The target is a BEN domain-containing protein from Ixodes, and the sequence used may cover only one domain of it. The site is mostly helical, combining nonpolar and aromatic side chains with charged and polar ones. The binder is a 114-residue nanobody.

Target sequence: MTHLLKLPSDQRFTKDLMRCIWSIEDLQQRSVTGQASRRLAKLGAVAKQALTPRKVAAVKNALSYYIQHHPNPQAANLQEDHAVRVRQMNNIMTNFLSDLGRPARRRSAE

Starting nanobody sequence: QVQLVESGGGLVQAGGSLRLSCAASGSTSNILLMGWYRQAPGKQRELVAAILGGEDIIYADSVKGRFTLSRDNAKNTVYLQMNSLKPEDTAVYYCNVMQRGSYWGQGTQVTVSS

The two are predicted to dock like this:
């Protein structure tokens, strides 16, 4: 089972790498693009500062490298599988930052 | 399975320099990240510097400009040149390799006296 690549492992790799590159405090205060979603803007949220573009590019390159070394053996076309998986990076990053932006009260108990 | 051999830690005065070395051996194909983390007493382990797949090098903001990571690909070895050391750099430094999982060295103490 561990030799089969799954989309959840792309997510775990990306999240783990982001925790390596940025502090948790930075991740809680930033967004991938600096744009608030329409839903959050309607709820009064303000736009957050974007993550540093050079560091975001490094995450993308690292994910691409990860995927090349963890191909999905069930994929009919490895180049297409790679491209689809790399395109999910922004969604993975956005979802992760959204989850971290929920109440920091749990984290501050450390 | 990957084995890591670390060297280069020690005691140094503030403003001094140290060079850490970490050699990876064993099943070293498909290494995705190789670099250094550190942990000071009472703190979480944090990334210091790492080489990612695709040859990007990243640094923690607190060490940028002072520390330089380099790699010898033929030997699967990374070196961390630590210049302008400060007391807050005092920590155990761990070599880390990310492949299918993470492999960690035993750690080497770096102590920077004021």
């Amino acid at each position: 089972m561990t030799h089969l690549l799954k989309l959840p492992s792309d997510q775990r790799f990306t999240k783990d790498l982001m925790r390596c590159i940025w502090s948790i405090e930075d991740l809680q205060q930033r967004s991938v693009t600096g744009q608030a979603s329409r839903r959050l803007a309607k709820l009064g949220a303000v736009a957050k500062q974007a993550l540093t573009p050079r560091k975001v590019a490094a995450v993308k390159n690292a994910l691409s490298y990860y995927i090349q070394h963890h191909p999905n053996p069930q994929a009919a076309n490895l180049q297409e599988d790679h491209a689809v998986r790399v395109r999910q990076m922004n969604n993975i990053m956005t979802n992760f930052l959204s989850d971290l932006g929920r109440p920091a009260r749990r984290r501050s108990a450390e | 399975q990957v084995q890591l051999v670390e060297s280069g830690g020690g005691l140094v005065q503030a403003g001094g320099s140290l060079r850490l070395s970490c050699a990876a051996s064993g099943s070293t194909s498909n290494i995705l990240l190789m670099g250094w983390y550190r942990q000071a007493p009472g703190k979480q382990r944090e990334l210091v510097a790492a080489i990612l797949g695709g040859e990007d090098i990243i640094y923690a903001d607190s060490v940028k400009g002072r520390f330089t990571l380099s790699r010898d690909n033929a030997k699967n070895t990374v070196y961390l040149q630590m210049n302008s050391l400060k007391p807050e750099d005092t920590a155990v430094y761990y070599c880390n390799v990310m492949q299918r999982g993470s492999y960690w060295g035993q750690g080497t103490q770096v102590t920077v006296s004021s």

Residues are numbered sequentially along each chain, not by an antibody scheme, and all edits are to the binder. Every structure and binding effect described here is computed, and none is measured.

Each trial is compared with the reference, the best design so far. In the starting design, binder L32 lies against target F13, Y65 and Y66, and binder M98 against target F13. Binder L52 meets target L17, A58 and A62, while binder Y37 and I58 cover target C20 and I21, respectively. Hydrogen bonds join binder N30 to target H69 and binder D56 to target N61.

## Trial 1: L52K/I58N

L52K/I58N is predicted to impair binding. These CDR2 edits put a charge where leucine met target L17, A58 and A62, and an amide where isoleucine met target I21. The variant cannot be placed reliably on the target. Polar groups probably suit this nonpolar surface poorly, although the two effects cannot be separated.

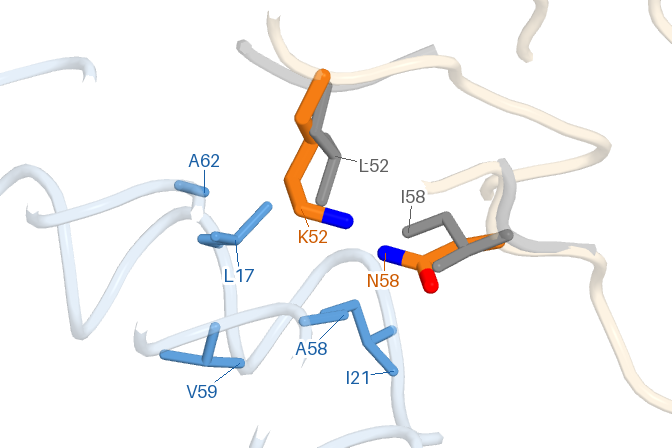
L52K/I58N is overlaid on the earlier pose near target L17, I21, A58 and A62, with old side chains gray, new ones orange and target residues blue. These views use one predicted model apiece and draw its polar contacts as dashes; the text counts only contacts that most of the models share.

## Trial 2: I58Q

The I58Q variant performs worse than the reference in the prediction. Glutamine replaces the isoleucine resting on target I21, and the binding mode becomes uncertain. Together with trial 1, this suggests that position 58 needs a hydrophobic side chain.

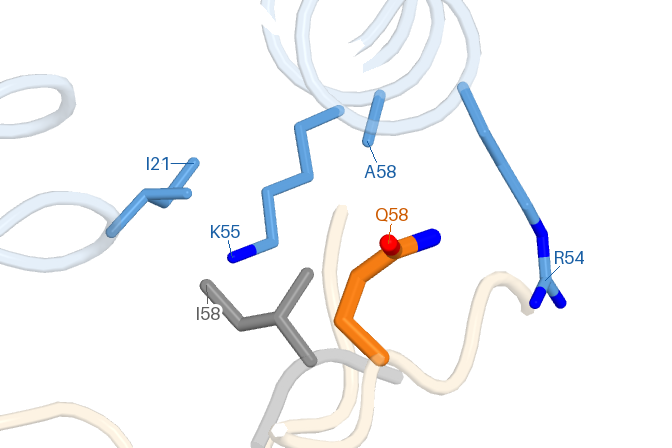
I58Q is shown with target I21, R54, K55 and A58.

## Trial 3: I57G

For I57G, the computed result is a setback. Binder I57, in CDR2, has no persistent target contact, and the variant has no dependable pose, so contacts do not explain the loss. Glycine may loosen the loop that carries binder D56 and I58.

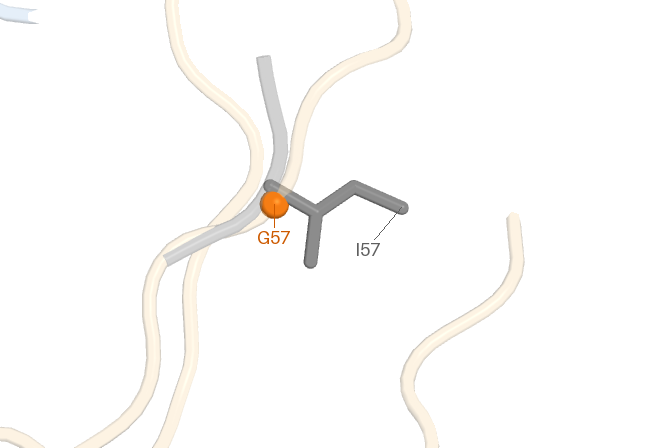
I57G is overlaid on the earlier pose, with no target residue near enough to be drawn.

## Trial 4: G53L

The G53L variant's affinity is estimated to be higher than that of the reference. Glycine at this CDR2 position only grazes target A62 and Y65, whereas leucine settles against target F13, Y65 and Y66, plausibly filling space beside their aromatic rings. Binder L32 gives up both tyrosines, binder M98 gains target C20, and the backbone of binder I57 forms a hydrogen bond to target R54. G53L is carried forward.

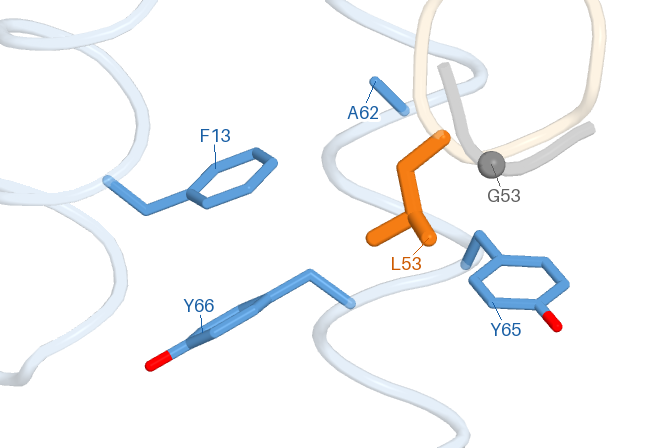
G53L is shown with target F13, A62, Y65 and Y66.

## Trial 5: M98L

M98L is predicted to improve binding greatly. In the reference, this CDR3 methionine lies against target D16, L17 and C20, and leucine keeps the same partners. Contacts alone therefore do not account for the gain, though the less flexible leucine may fit this surface more snugly. M98L joins the reference.

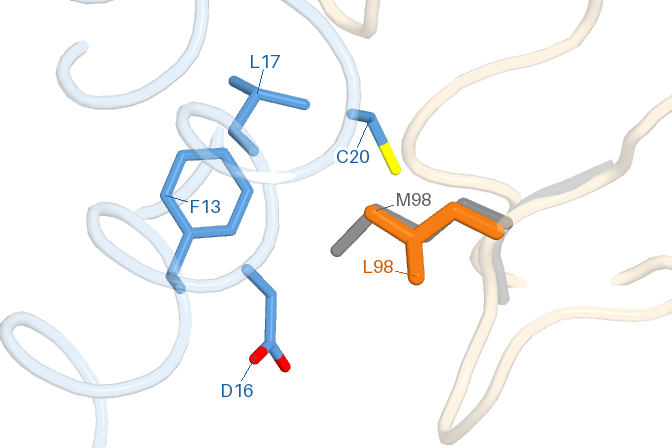
M98L is shown with target F13, D16, L17 and C20.

## Trial 6: L52S

In the model, the L52S variant performs far worse than the reference. Of leucine's partners, target L17, A58 and A62, serine retains only A58, and the binder shifts. Binder L33 loses target L17, and binder L53 loses target F13 and Y66.

New contacts from binder N30 to target Y65 and binder I58 to target R54, and a backbone hydrogen bond from binder Y59 to target K55, do not compensate. Serine seems too small and polar to support the surrounding nonpolar contacts.

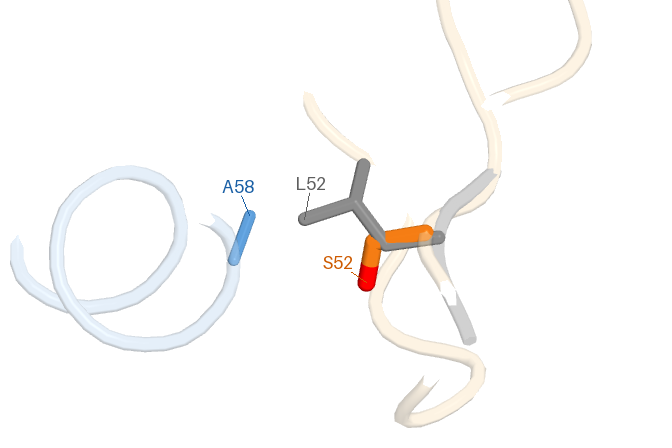
L52S is shown with target A58, with the old binder overlaid on the new pose.

## Trial 7: L32A/N96M

For L32A/N96M, the predicted result is an improvement. In CDR1, alanine keeps the contact that leucine made with target F13. In CDR3, methionine rests on target C20, which asparagine hardly reached, and binder L53 also gains target A62. A nonpolar, sulfur-containing side chain is a reasonable partner for cysteine, but neither edit is tested alone, so neither can take the credit. Both are carried forward.

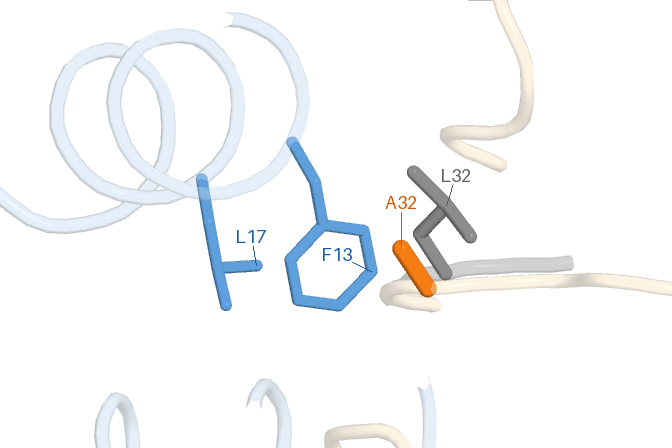
The L32A edit is shown with target F13 and L17.

## Trial 8: N30L

The N30L variant's estimated affinity is close to that of the reference. The CDR1 asparagine now only brushes target H70, while leucine reaches target Y66, H69 and H70. These added contacts may be too peripheral to matter, and N30 stays.

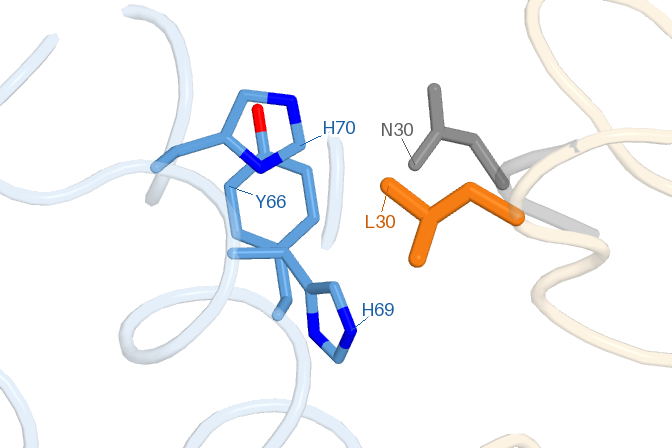
N30L is shown with target Y66, H69 and H70.

## Trial 9: L33I/I57G

L33I/I57G is expected to impair binding severely. In the reference, binder L33 of CDR1 lies on target L17, and binder I57 just touches target R54. The variant yields no trustworthy pose. I57G was already unfavorable on the starting design, so the loss cannot be assigned to L33I.

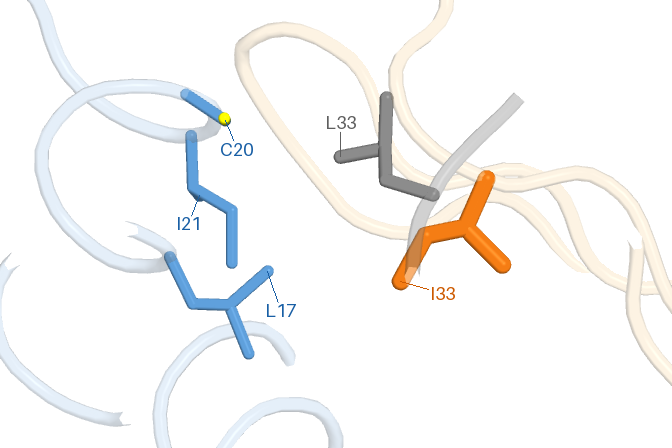
The L33I edit is shown with target L17, C20 and I21.

## Trial 10: L98I

The L98I variant is computed to perform worse than the reference. Isoleucine keeps target D16 and C20 but loses L17, while binder I58 gains target K55. Because the two side chains are isomers, the cost probably reflects shape, with branching next to the backbone fitting less well.

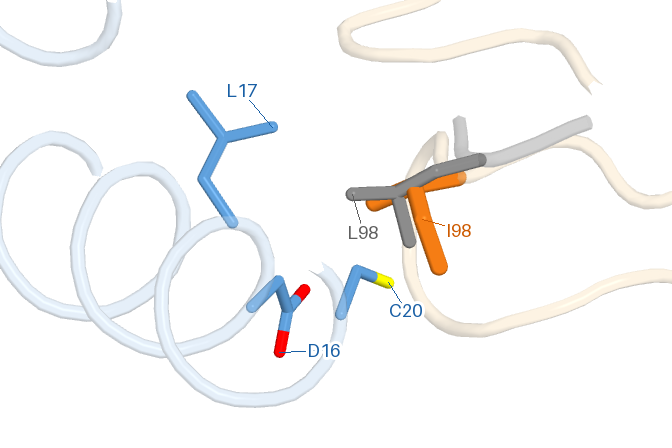
L98I is shown with target D16, L17 and C20.

## Trial 11: L33F

L33F is a neutral change in the prediction. Leucine contacts target L17, and the larger ring extends to target C20 and I21 as well. Other binder residues already cover both, which may be why the extra reach brings no gain. L33 is retained.

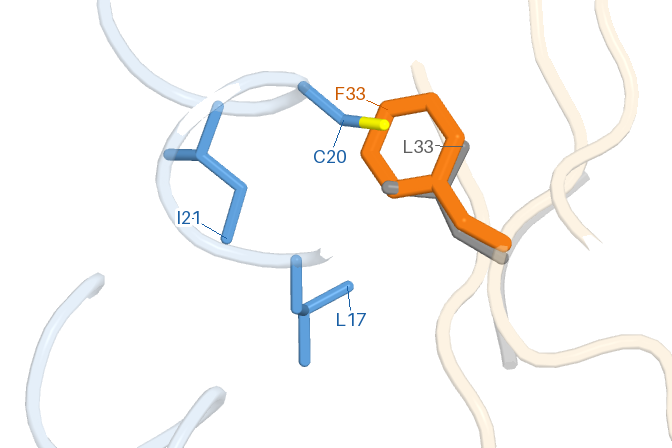
L33F is shown with target L17, C20 and I21.

## Trial 12: N30K

The N30K variant's affinity is estimated to be about that of the reference. Lysine, like asparagine, makes only glancing contact with target H70. Amide, nonpolar and charged side chains thus fare alike, as would be expected at an exposed edge. The reference is unchanged.

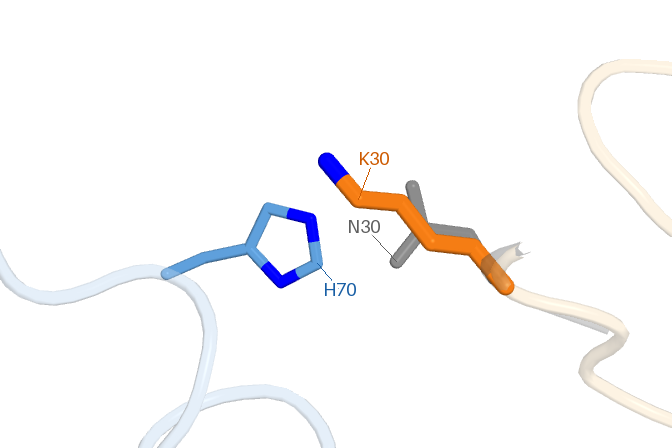
N30K is shown with target H70.

## Trial 13: L98P

L98P is predicted to weaken binding sharply. Proline keeps target C20 but loses D16 and L17. The backbone hydrogen bond from binder G54 to target N61 also disappears, although binder N30 gains a hydrogen bond to target H70. Proline's short ring covers less surface, and its constrained backbone may distort CDR3.

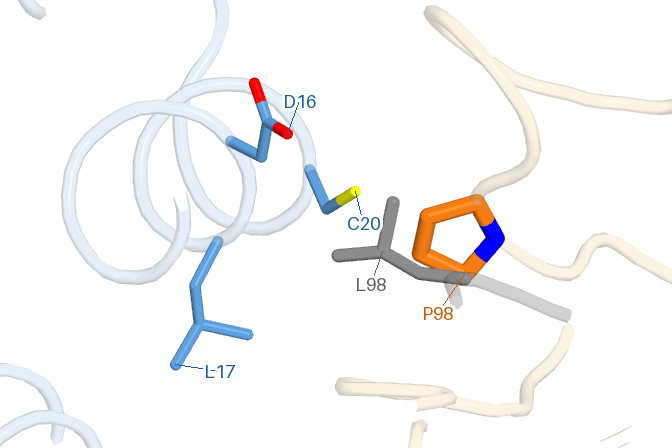
L98P is shown with target D16, L17 and C20.

## Trial 14: Y59S

The Y59S variant performs on par with the reference in the model. Tyrosine and serine at this CDR2 position both sit at the margin of contact with target K55, so the ring appears to contribute little to the interface. The edit is not kept.

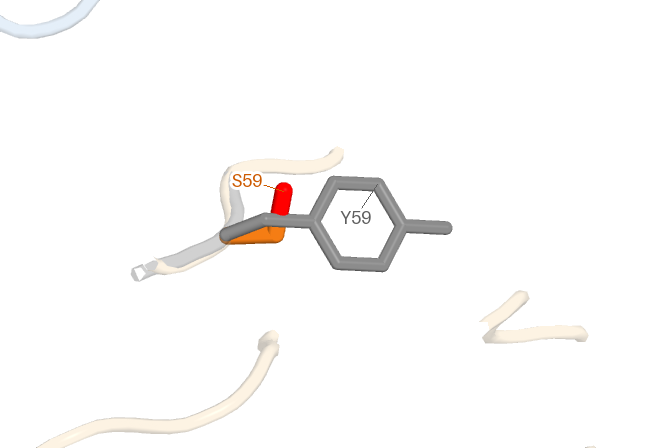
Y59S is shown, with no target residue near enough to be drawn.

## Trial 15: L98W

For L98W, the computed result is neutral. As with isoleucine, contact with target D16 and C20 persists, target L17 is lost, and binder I58 gains target K55. Since the outcomes differ, losing L17 cannot by itself explain trial 10. Tryptophan's broad ring may make up for that loss. L98 remains.

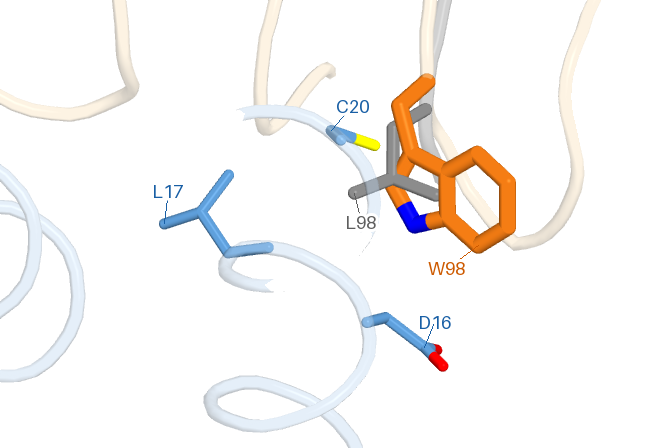
L98W is shown with target D16, L17 and C20.

## Trial 16: G54A

The G54A variant's estimated affinity is similar to that of the reference. The CDR2 glycine forms a backbone hydrogen bond to target N61, whereas alanine simply rests against that residue. The exchange appears roughly even, and G54 is kept.

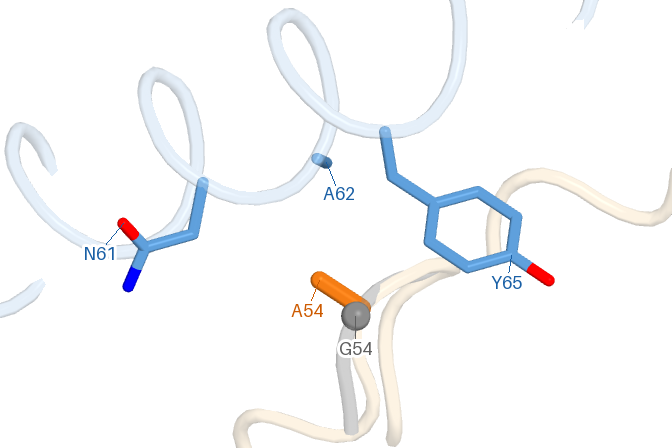
G54A is shown with target N61, A62 and Y65.

## Trial 17: G54L

G54L is modelled to impair binding. Leucine trades the hydrogen bond for contact with target N61 and Y65. Binder L53 loses target Y66, and binder I58 gains target K55. Alanine gave up the same bond without penalty, so the likelier cause is bulk that displaces the neighboring L53.

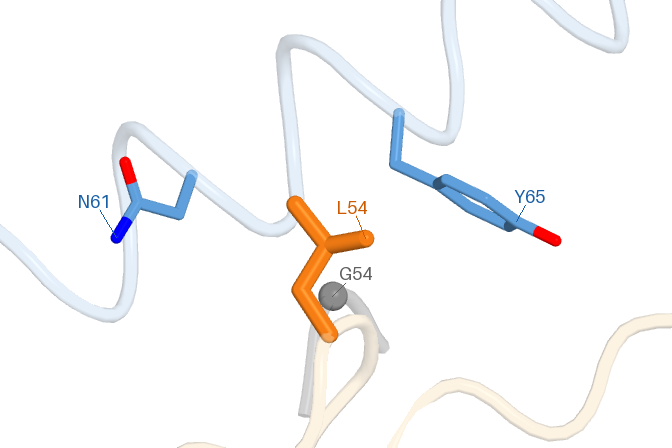
G54L is shown with target N61 and Y65.

## Trial 18: L33F/L52T

The L33F/L52T variant is predicted to perform on par with the reference. Phenylalanine again extends from target L17 to C20 and I21, while threonine only skims leucine's former partners, target L17, A58 and A62. Binder G54 loses its hydrogen bond to target N61, and binder L98 loses target L17.

The contrast with L52S may reflect threonine's extra methyl group, compensation by binder F33, or both, as L52T is not tested alone. Neither edit is kept.

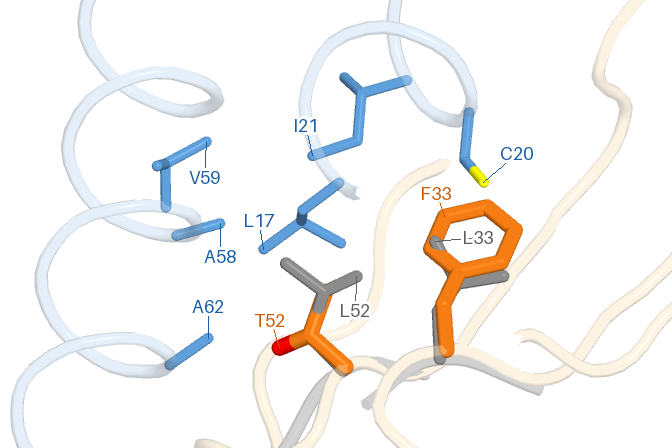
L33F/L52T is shown with target L17, C20, I21, A58, V59 and A62.

## Trial 19: L52F

For L52F, the prediction is a setback. Phenylalanine keeps target L17, A58 and A62 and adds target I21 and V59, while binder I58 gains target K55. The wider contact does not explain the loss, though the ring may crowd a space that leucine already fills.

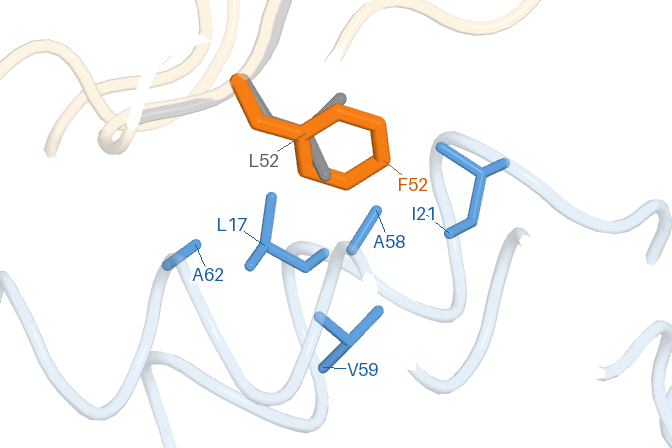
L52F is shown with target L17, I21, A58, V59 and A62.

## The final design

The best design overall comes from trial 7 and carries L32A/G53L/N96M/M98L. It is predicted to bind far better than the starting design, and its interface is modelled with confidence.

Final nanobody sequence: QVQLVESGGGLVQAGGSLRLSCAASGSTSNIALMGWYRQAPGKQRELVAAILLGEDIIYADSVKGRFTLSRDNAKNTVYLQMNSLKPEDTAVYYCMVLQRGSYWGQGTQVTVSS

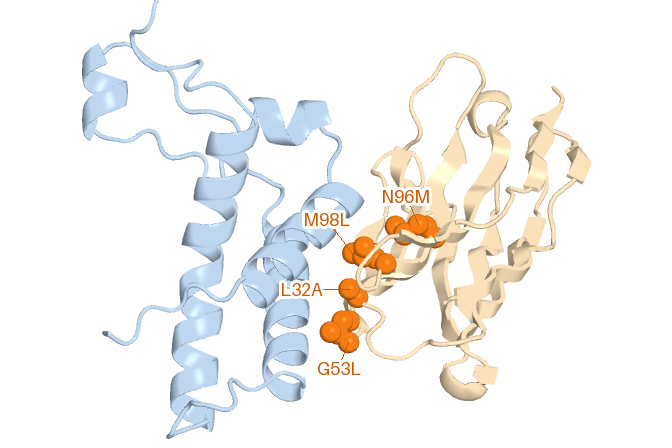
The final complex is shown with the target pale blue, the binder pale orange and the side chains that differ from the start as orange spheres.

## What the target favors

The predictions favor well-fitted nonpolar side chains across the helical site. Leucine does best among the residues tried at binder position 52, against target L17, A58 and A62, and improves on glycine at 53, against target F13, A62, Y65 and Y66. At 98, facing target D16, L17 and C20, leucine is preferred and tryptophan is comparable. Binder position 58 favors isoleucine against target I21, and 33 accepts leucine or phenylalanine against target L17. Binder A32 on target F13 and M96 on target C20 are supported only as a pair.

Around this core, binder L47 meets target I21, binder Y37 hydrogen-bonds to the backbone of target C20, and binder G54 and D56 hydrogen-bond to target N61. Position 54 is best kept small, while 30 and 59 tolerate the substitutions tried.

The predictions argue against serine or phenylalanine at 52, leucine at 54, glycine at 57, polar amides at 58, and methionine, isoleucine or proline at 98. They favor a side chain that matches the available space over one that merely touches more of the target.